Redesigning an antibody Fv against a Dabb family protein

The target is a Dabb family protein from Myxococcia, possibly a single domain of it. The site spans two helical stretches and an adjoining loop and strand.

Target sequence: MIERVVLIKLKPEFATDEQRAAIAETTAATLPQAEGVRALRIGTPADARTRRDWDLCLQVVLDDVDAVERYRVDRVHRAYADEFLKPLMAKIHVFNFERFEAVAVS

Starting heavy and light chains: VH: QVQLVQSGAEVKKPGSSVKVSCKASGYGFEKYFWNWVRQAPGQGLEWMGEILLVINFLYYNEKFKAKATITADKSTSTAYMELSSLRSEDTAVYYCARIYYNGNELTDYWGQGTTVTVSS VL: DIQMTQSPSSLSASVGDRVTITCRASQDIGKKLNWYQQKPGKAPKLLIYYANNLQSGVPSRFSGSGSGTDFTFTISSLQPEDIATYFCQQYYSNPLTFGGGTKVEIK

Predicted starting complex, target first:
Amino acid sequence: MIERVVLIKLKPEFATDEQRAAIAETTAATLPQAEGVRALRIGTPADARTRRDWDLCLQVVLDDVDAVERYRVDRVHRAYADEFLKPLMAKIHVFNFERFEAVAVS
Amino acid sequence: QVQLVQSGAEVKKPGSSVKVSCKASGYGFEKYFWNWVRQAPGQGLEWMGEILLVINFLYYNEKFKAKATITADKSTSTAYMELSSLRSEDTAVYYCARIYYNGNELTDYWGQGTTVTVSS
Amino acid sequence: DIQMTQSPSSLSASVGDRVTITCRASQDIGKKLNWYQQKPGKAPKLLIYYANNLQSGVPSRFSGSGSGTDFTFTISSLQPEDIATYFCQQYYSNPLTFGGGTKVEIK
């Protein structure tokens, strides 16, 4: 299981509470349509220290690194990333973490 | 249950235009990809393009980019495709379709088709 | 553009026969391939998505397999109501493209 973490800093003109919420809502409507998305969580800054550096956090759960590549090139993900997100962002950092083994073997 | 109801058949002269509509039932019209597909008589299916309002995304198959204009109206839940400078080879059935993938399952809904006949 | 080469273009089979249709993509599309059924005068109907997933309400005699560039659609036992044209369609990248179709008839 891969936890894909995406940190986004918005351009100043879009870095408002209203715009962060609107962008989060659009993301929630769009990205689950991309291949391989098992779960999606979207966060906005909980405090001023976080907001100074970042405006949005996306947490995308995918099966494995091959699923990450299929997601990355997926036509829905490309439309979202290239046509919607890229014009709004100032910077983006992307991390793919392997999840440590979850406890609860039945 | 989602239903897509398309406008009625059209008989047109060469050089004219036609605007085909596709009215959708249900909620969240702006959150779905709305596709247009054509089928000439006795021929296969050709994808013409798609629109997704929530991200202002519009993509045309290059073959149809100069011929078709795809639009949509969220307030009436209606997708449109306008064909310009009609020629006899534009005679076809035109379908609208909603396609949605929720991460596990894919659903599709198709309109009944709109026949456009271009004749002198 | 990704080209989809579908074969055969038509076939005739008896009720109860196994029918096999193939589709080849011009590049690796993973498993992003659909199979549609179209009866005369009707809109296409999705049978199989993601190469091998049976759409809800579709009879189990229909199946799909393959990945990458080579895909197969099978009707295990042809029924009279299966007379139709069948299309493969890739959704890996825009523009979306269909195979040329396979017309299935009863002998």
């Amino acid at each position: 299981m891969i936890e894909r973490v995406v940190l986004i800093k918005l351009k100043p003109e879009f870095a408002t509470d209203e715009q962060r919420a609107a962008i989060a809502e659009t993301t929630a409507a769009t990205l689950p349509q991309a291949e391989g998305v098992r779960a999606l969580r979207i966060g906005t800054p909980a405090d001023a220290r976080t907001r100074r550096d970042w405006d949005l956090c996306l947490q995308v759960v995918l099966d494995d690194v091959d699923a990450v590549e299929r997601y990355r090139v997926d036509r829905v993900h490309r439309a979202y990333a290239d046509e919607f997100l890229k014009p709004l962002m100032a910077k983006i950092h992307v991390f793919n973490f392997e999840r440590f083994e979850a406890v609860a073997v039945s | 249950q989602v239903q897509l109801v398309q406008s009625g058949a059209e008989v047109k002269k060469p050089g004219s235009s036609v605007k085909v509509s596709c009215k959708a039932s249900g909620y969240g019209f702006e959150k779905y990809f709305w596709n247009w597909v054509r089928q000439a008589p006795g021929q296969g299916l050709e994808w013409m393009g798609e629109i997704l309002l929530v991200i202002n995304f519009l993509y045309y198959n290059e073959k149809f980019k100069a011929k078709a204009t795809i639009t949509a109206d969220k307030s009436t839940s209606t997708a449109y495709m306008e064909l310009s400078s009609l020629r006899s080879e534009d005679t076809a059935v035109y379908y609208c379709a909603r396609i949605y993938y929720n991460g596990n399952e894919l659903t599709d809904y198709w309109g009944q088709g709109t026949t456009v006949t271009v004749s002198s | 553009d990704i080209q989809m080469t579908q074969s055969p273009s038509s076939l005739s089979a008896s009720v109860g026969d196994r029918v096999t249709i193939t589709c080849r993509a011009s590049q690796d599309i993973g498993k992003k391939l659909n199979w549609y059924q179209q009866k005369p005068g009707k809109a296409p109907k999705l049978l199989i998505y993601y190469a091998n997933n049976l759409q809800s309400g579709v009879p189990s005699r229909f199946s799909g397999s393959g990945s990458g560039t080579d895909f197969t659609f099978t009707i295990s036992s042809l029924q009279p109501e299966d007379i139709a044209t069948y299309f493969c369609q890739q959704y890996y990248s825009n523009p979306l493209t269909f195979g040329g179709g396979t017309k299935v008839e009863i002998k």

Numbering is sequential along each chain. Binder residues are marked heavy or light, and all others belong to the target. Structures and binding outcomes alike are computed, and none has been measured.

At the start, heavy CDR-H2 lies against Thr30, Ala79, Glu83 and Phe84, and CDR-H3 against Gln33 and Glu35. Heavy Glu50 forms a salt bridge with Arg75, and light Lys32 pairs with Glu35 and Asp74.

Trial 1 changes heavy Phe33 to Tyr and heavy Phe57 to Met. The first rests on Val76, the second on Ala79 and Glu83. Predicted binding strength is far lower than for the starting design. No reliable pose emerges, so a buried hydroxyl or a lost ring can only be suspected.

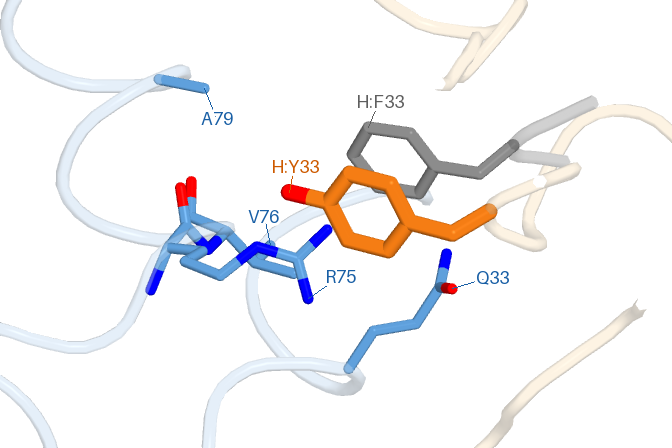
Heavy Phe33 to Tyr near Gln33, Arg75, Val76 and Ala79, with the old side chain gray, the new one orange and the target blue. Each close-up shows one of several predicted models, with close polar atoms joined by dashes; some don't hold up in repeat predictions, and the text doesn't count them.

Trial 2 changes heavy Ile55 to Tyr and heavy Asn104 to Ser. The isoleucine sits against Thr30, Ala79 and Phe84, while the asparagine grazes Arg38. Once both are introduced, the Fv becomes a far weaker predicted binder. Its placement is again uncertain. Tyrosine may be too large for the space between the helices.

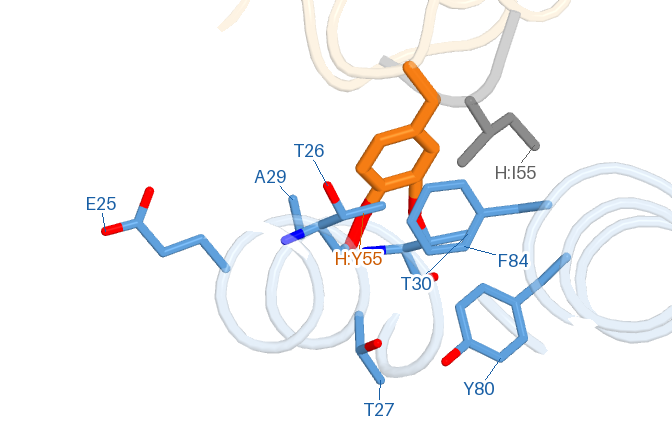
Heavy Ile55 to Tyr near Thr26, Thr30, Tyr80 and Phe84.

Trial 3 changes heavy Val54 to Ile and heavy Tyr100 to Ser. The valine skims Thr26 and Thr30, and the tyrosine lies on Gln33. If tested, this pair is expected to come out ahead, and it becomes the best design so far. Heavy Ile54 settles on Thr26, heavy Ser100 only brushes Gln33, and heavy Ile55 leaves Thr30. The longer aliphatic chain may help, though the replacements cannot be separated.

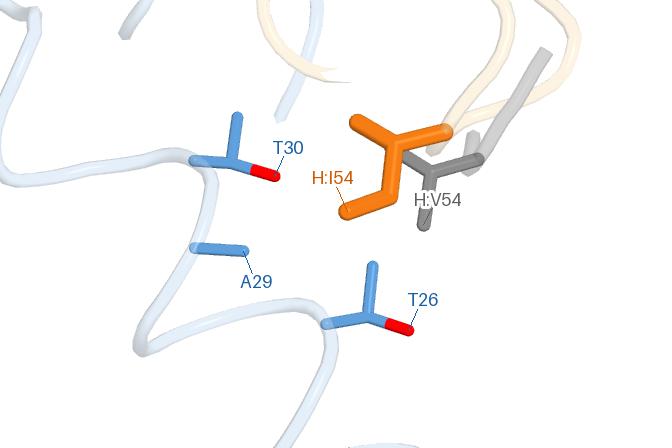
Heavy Val54 to Ile near Thr26, Ala29 and Thr30.

Trial 4 changes heavy Phe57 to His, on Ala79 and Glu83, and heavy Gly103 to Thr, where CDR-H3 just reaches Val37. Should the binder carry both, its predicted affinity rises greatly, and both are kept. Histidine preserves the packing and adds a hydrogen bond to Glu83. Threonine meets Glu35 and bonds to the Val37 backbone, while heavy Ile55 regains Thr30 and reaches Tyr80. Both replacements plausibly supply polar partners that were missing.

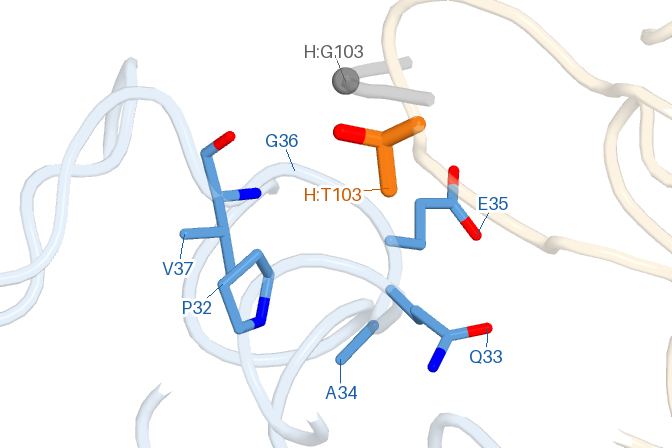
Heavy Gly103 to Thr beside Glu35, Gly36 and Val37.

Trial 5 changes heavy Lys31 to Arg, on Ala29, and heavy Leu58 to Phe, at the edge of Glu83. Modelled binding strength seems lower than for the best design so far. Arginine keeps Ala29 and makes a backbone hydrogen bond to Gln33, and phenylalanine stays peripheral. Heavy Tyr101 loses its hydrogen bonds to Gln33 and Arg75, which may explain the decline.

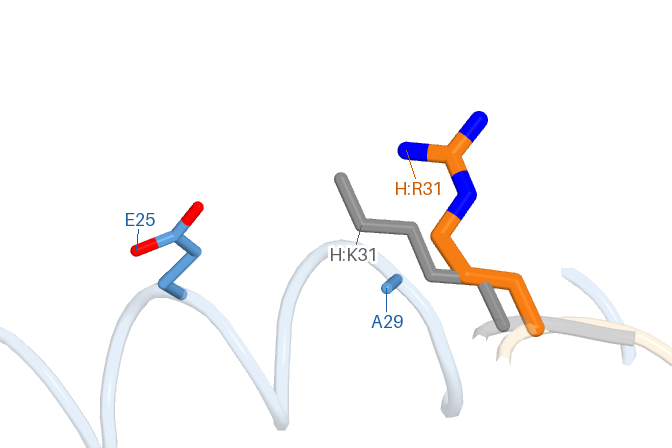
Heavy Lys31 to Arg near Glu25 and Ala29.

Trial 6 changes only heavy Ile99 to Val, a position in faint contact with Gln33. With valine in place, the Fv becomes a tighter predicted binder, and the replacement is carried forward. Valine is just as marginal, but heavy Tyr101 now packs against Gln33. The benefit is probably indirect, with the smaller side chain letting CDR-H3 settle.

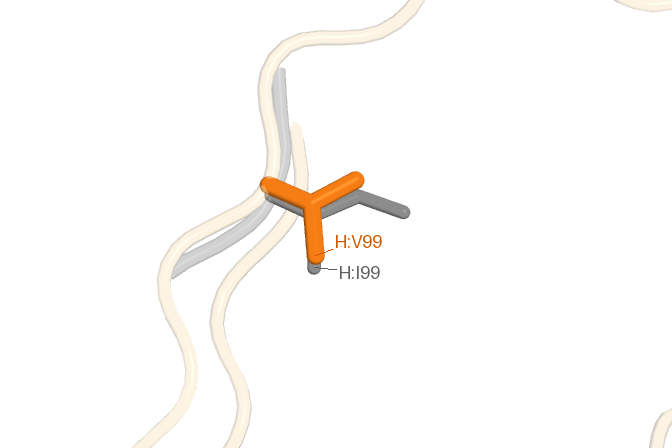
Heavy Ile99 to Val, with no target residue close enough to be drawn.

Trial 7 changes light Tyr91 to Ser and light Ser93 to Arg, both on the fringe of Arg75. This variant is expected to fall behind the best design so far. The arginine bonds to the Val73 backbone, but light Tyr50 loses its hold on Glu35. The missing ring may have supported neighbouring side chains.

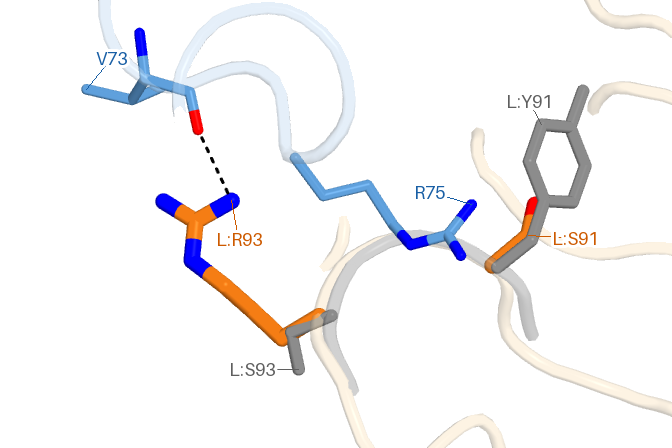
Light Ser93 to Arg and light Tyr91 to Ser near Val73 and Arg75.

Trial 8 changes heavy Ile55 to Asp and light Ser93 to Gln. The isoleucine is nestled among Thr30, Ala79, Tyr80 and Phe84, while the serine skirts Arg75. With both, predicted affinity falls sharply. Aspartate keeps only Phe84 and glutamine adds little. Putting a charge into this largely nonpolar pocket is the likely cost.

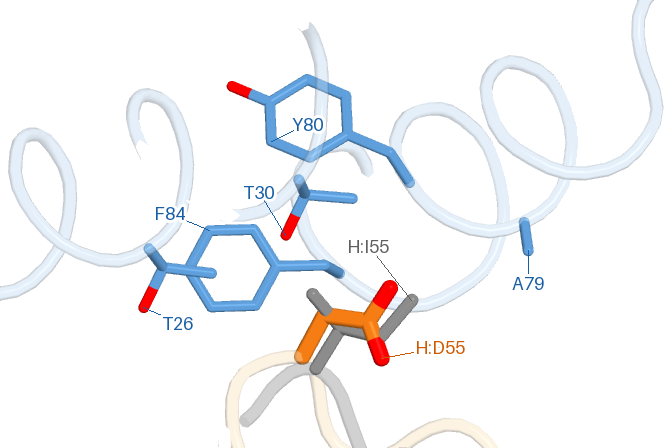
Heavy Ile55 to Asp among Thr30, Ala79, Tyr80 and Phe84.

Trial 9 changes heavy Tyr101 to Asn and light Tyr91 to His. The heavy tyrosine packs and hydrogen bonds with both Gln33 and Arg75, whereas the light one grazes Arg75. Computed binding strength is far below that of the best design so far. Asparagine bonds to Asp74 and touches Val76 instead, and histidine remains marginal. Asparagine seems too short to bridge the helices.

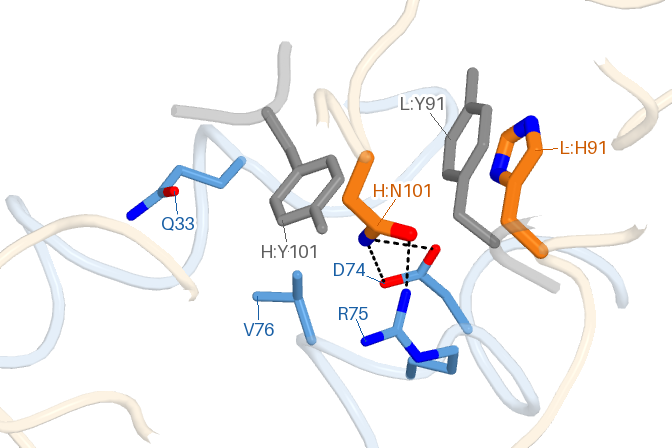
Heavy Tyr101 to Asn and light Tyr91 to His near Gln33, Asp74, Arg75 and Val76.

Trial 10 changes heavy Leu58 to Val and heavy Val99 to Phe, which lightly touch Glu83 and Gln33 respectively. Once these are introduced, the Fv is modelled as a much weaker binder. Heavy Val58 stays peripheral, the phenylalanine finds no stable contact, and heavy Tyr101 lets go of Gln33. Together with trial 6, this suggests that bulk at heavy position 99 disturbs the loop.

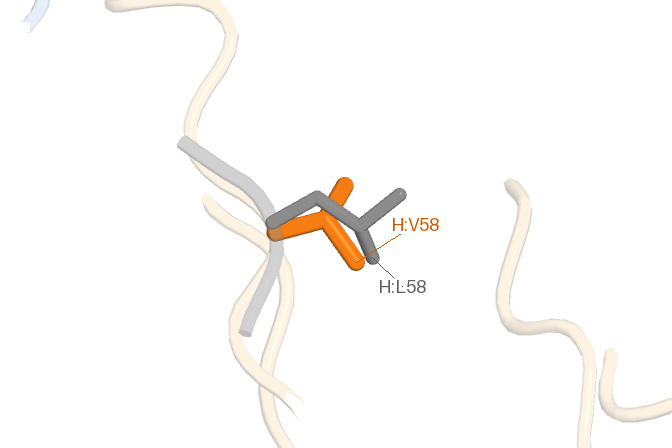
Heavy Leu58 to Val, with no target residue in drawing range.

Trial 11 changes heavy His57 to Phe and light Tyr92 to Asn. The histidine lies on Ala79 and bonds to Glu83, and the tyrosine brushes Val73 and Arg75. If tested, the pair should trail the best design so far, by prediction. Phenylalanine retains the packing but cannot make the hydrogen bond, a plausible cause. Asparagine only skims Arg75.

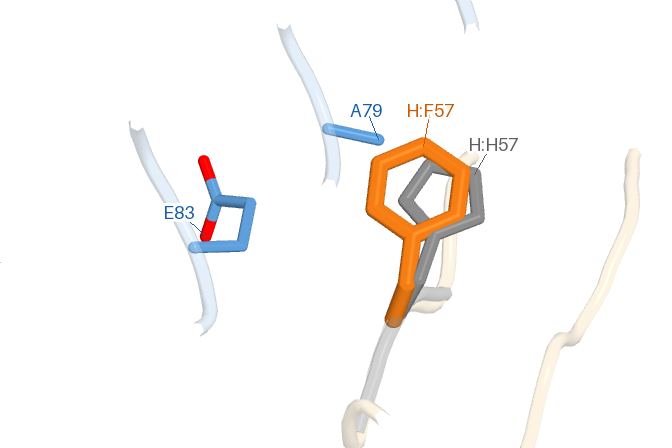
Heavy His57 to Phe near Ala79 and Glu83.

Trial 12 changes heavy Thr103 to Tyr and light Tyr91 to Phe. The threonine now rests on Gly36 and bonds to the Gly36 and Val37 backbone, while the light tyrosine borders Arg75. Should the binder carry both, its computed affinity rises, and this becomes the best design so far. Heavy Tyr103 spreads over Pro32, Val37 and Arg38, with a backbone-to-backbone bond to Pro32, and heavy Asn104 takes over the threonine's hydrogen bonds. Light Phe91 stays marginal, so the wider heavy-chain footprint is the likelier explanation.

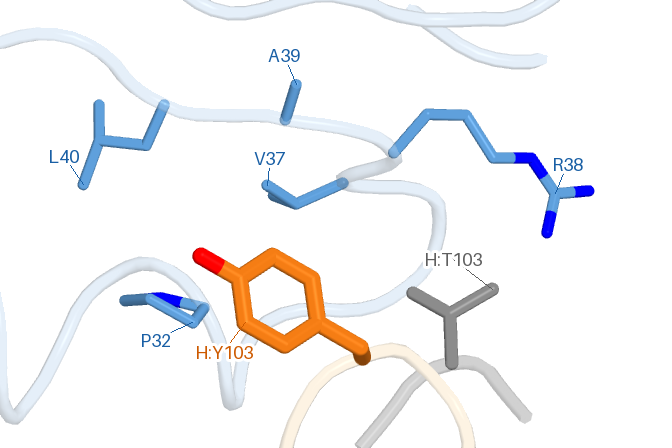
Heavy Thr103 to Tyr near Pro32, Val37 and Arg38, with the old binder laid onto the new pose.

Trial 13 changes heavy His57 to Phe, at Ala79 and Glu83, and heavy Tyr103 to Gly, over Pro32, Val37 and Arg38. Predicted binding strength is far lower than for the best design so far. Glycine keeps the backbone bond to Pro32 but none of the packing. The hydrogen bond to Glu83 also goes, as does a salt bridge from heavy Lys31 to Glu25. These losses probably add up.

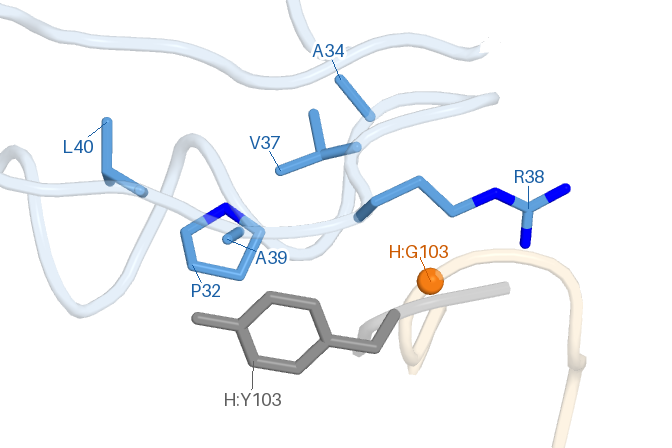
Heavy Tyr103 to Gly near Pro32, Val37 and Arg38.

Trial 14 changes heavy Asn56 to Tyr, just reaching Glu83, and light Tyr92 to Thr, beside Val73 and Arg75. The Fv becomes neither a tighter nor a weaker predicted binder, and neither replacement is kept. The new tyrosine leans on Phe84 and the threonine grazes Arg75. Both positions may be tolerant, or their effects may cancel.

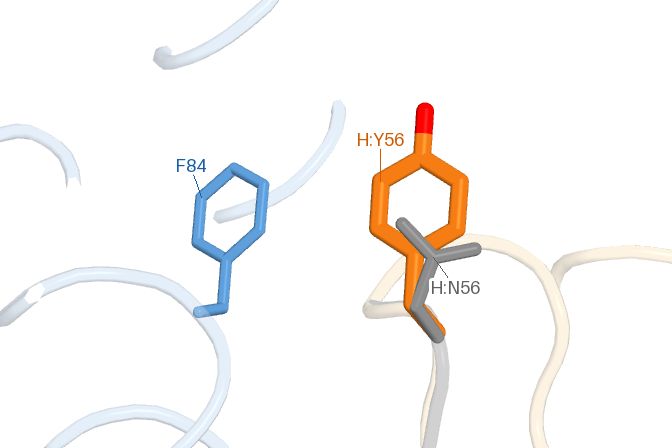
Heavy Asn56 to Tyr near Phe84.

Trial 15 changes heavy Asn104 to His and light Leu96 to Glu. The asparagine bonds to the Gly36 and Val37 backbone, and the leucine lies against Arg75. The variant is expected to come out far behind the best design so far. Histidine bonds to Glu35 instead, glutamate pairs with Arg75, and heavy Tyr103 shifts off Pro32. The new salt bridge may not repay the rearranged loop or the crowding of negative charge, since heavy Glu50 already serves Arg75.

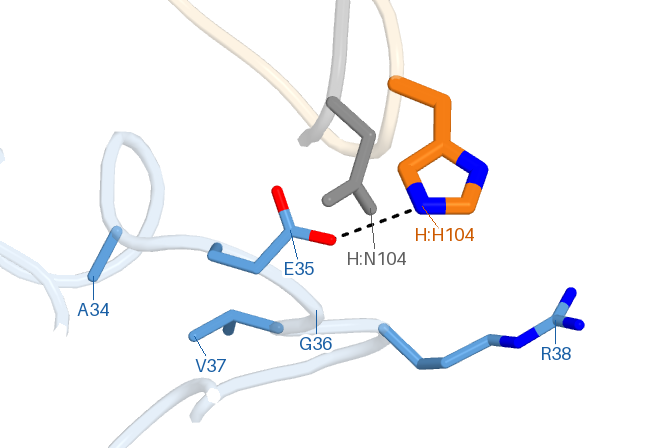
Heavy Asn104 to His near Glu35, Gly36 and Val37.

Trial 16 changes light Phe91 to Ser and light Leu96 to Ile, which respectively graze and press on Arg75. With both, modelled affinity falls. Their own contacts look unchanged, but heavy Phe33 and heavy Tyr101 loosen from Gln33, and heavy Ile55 from Tyr80. As in trial 7, losing the ring at light position 91 may unsettle the wider interface.

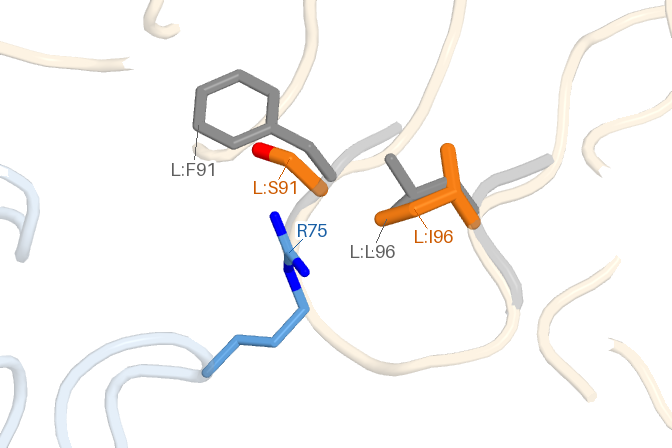
Light Leu96 to Ile and light Phe91 to Ser near Arg75.

Trial 17 changes heavy Glu50 to Asp, the salt-bridge partner of Arg75, and heavy Asn102 to Ser, which skims Ala29, Pro32 and Gln33. Computed binding strength seems lower than for the best design so far. The bridge survives and serine still brushes Pro32, but heavy Lys31 loses Glu25 and heavy Tyr103 its backbone bond to Pro32. The shorter side chains may shift the fit.

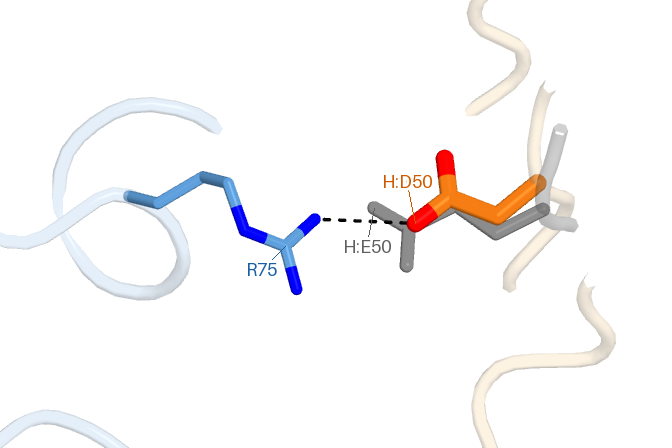
Heavy Glu50 to Asp near Arg75.

Trial 18 changes heavy Leu52 to Val, close to Thr30, and heavy Tyr101 to Thr, which spans Gln33 and Arg75. Once both are introduced, the Fv becomes a far weaker predicted binder. Valine has no lasting contact, threonine only brushes Gln33, Arg75 and Val76, and heavy Tyr103 loses its Pro32 bond and Val37 packing. Again a short side chain seems unable to stand in for tyrosine.

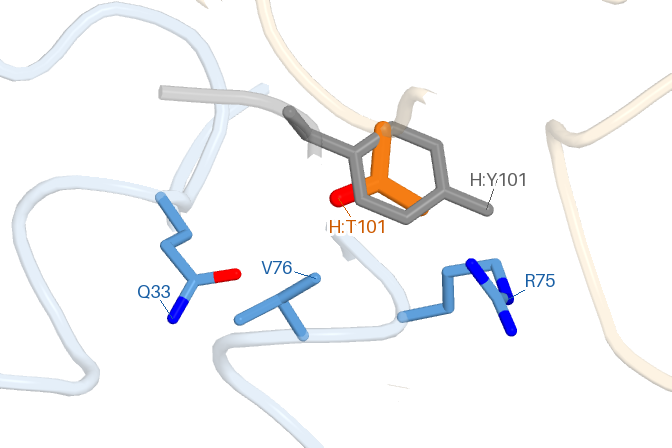
Heavy Tyr101 to Thr near Gln33, Arg75 and Val76, with the old binder laid onto the new pose.

The best design overall comes from trial 12. It carries heavy Ile54, His57, Val99, Ser100 and Tyr103, plus light Phe91, and is predicted to bind far more strongly than the start, with a confidently modelled interface.

Final sequences: VH: QVQLVQSGAEVKKPGSSVKVSCKASGYGFEKYFWNWVRQAPGQGLEWMGEILLIINHLYYNEKFKAKATITADKSTSTAYMELSSLRSEDTAVYYCARVSYNYNELTDYWGQGTTVTVSS VL: DIQMTQSPSSLSASVGDRVTITCRASQDIGKKLNWYQQKPGKAPKLLIYYANNLQSGVPSRFSGSGSGTDFTFTISSLQPEDIATYFCQQFYSNPLTFGGGTKVEIK

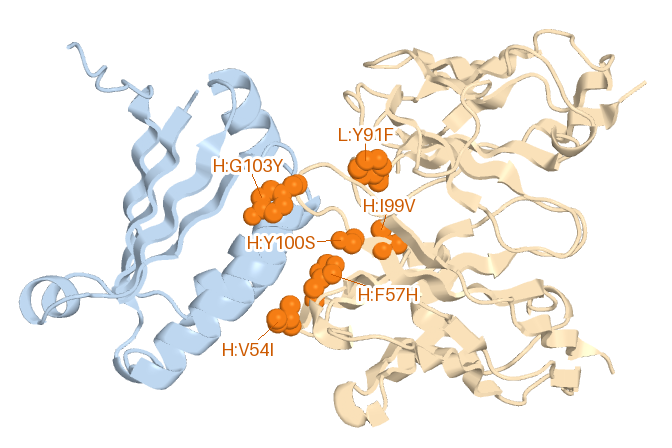
The final complex, with the target pale blue, the binder pale orange and side chains that differ from the start as orange spheres.

Most replacements came in pairs, so individual preferences are inferences. Along the helices, the predictions favor isoleucine at heavy positions 54 and 55, against Thr26 and the pocket of Thr30, Ala79, Tyr80 and Phe84. They also favor heavy Phe33 on Gln33 and Val76, and a ring that can hydrogen bond to Glu83 at heavy 57. In CDR-H3 they favor a compact heavy Val99, heavy Tyr101 bridging Gln33 and Arg75, heavy Tyr103 covering Pro32, Val37 and Arg38, and heavy Asn104 bonding to the loop backbone.

The favored design meets Arg75 with heavy Glu50 and light Leu96, keeps a large ring at light 91, and answers the acidic Glu25, Glu35 and Asp74 with heavy Lys31 and light Lys32. The predictions disfavor charge or a large ring at heavy 55, bulk at heavy 99, short side chains at heavy 101, glycine at heavy 103, and new polar contacts gained at the expense of the existing CDR-H3 fit.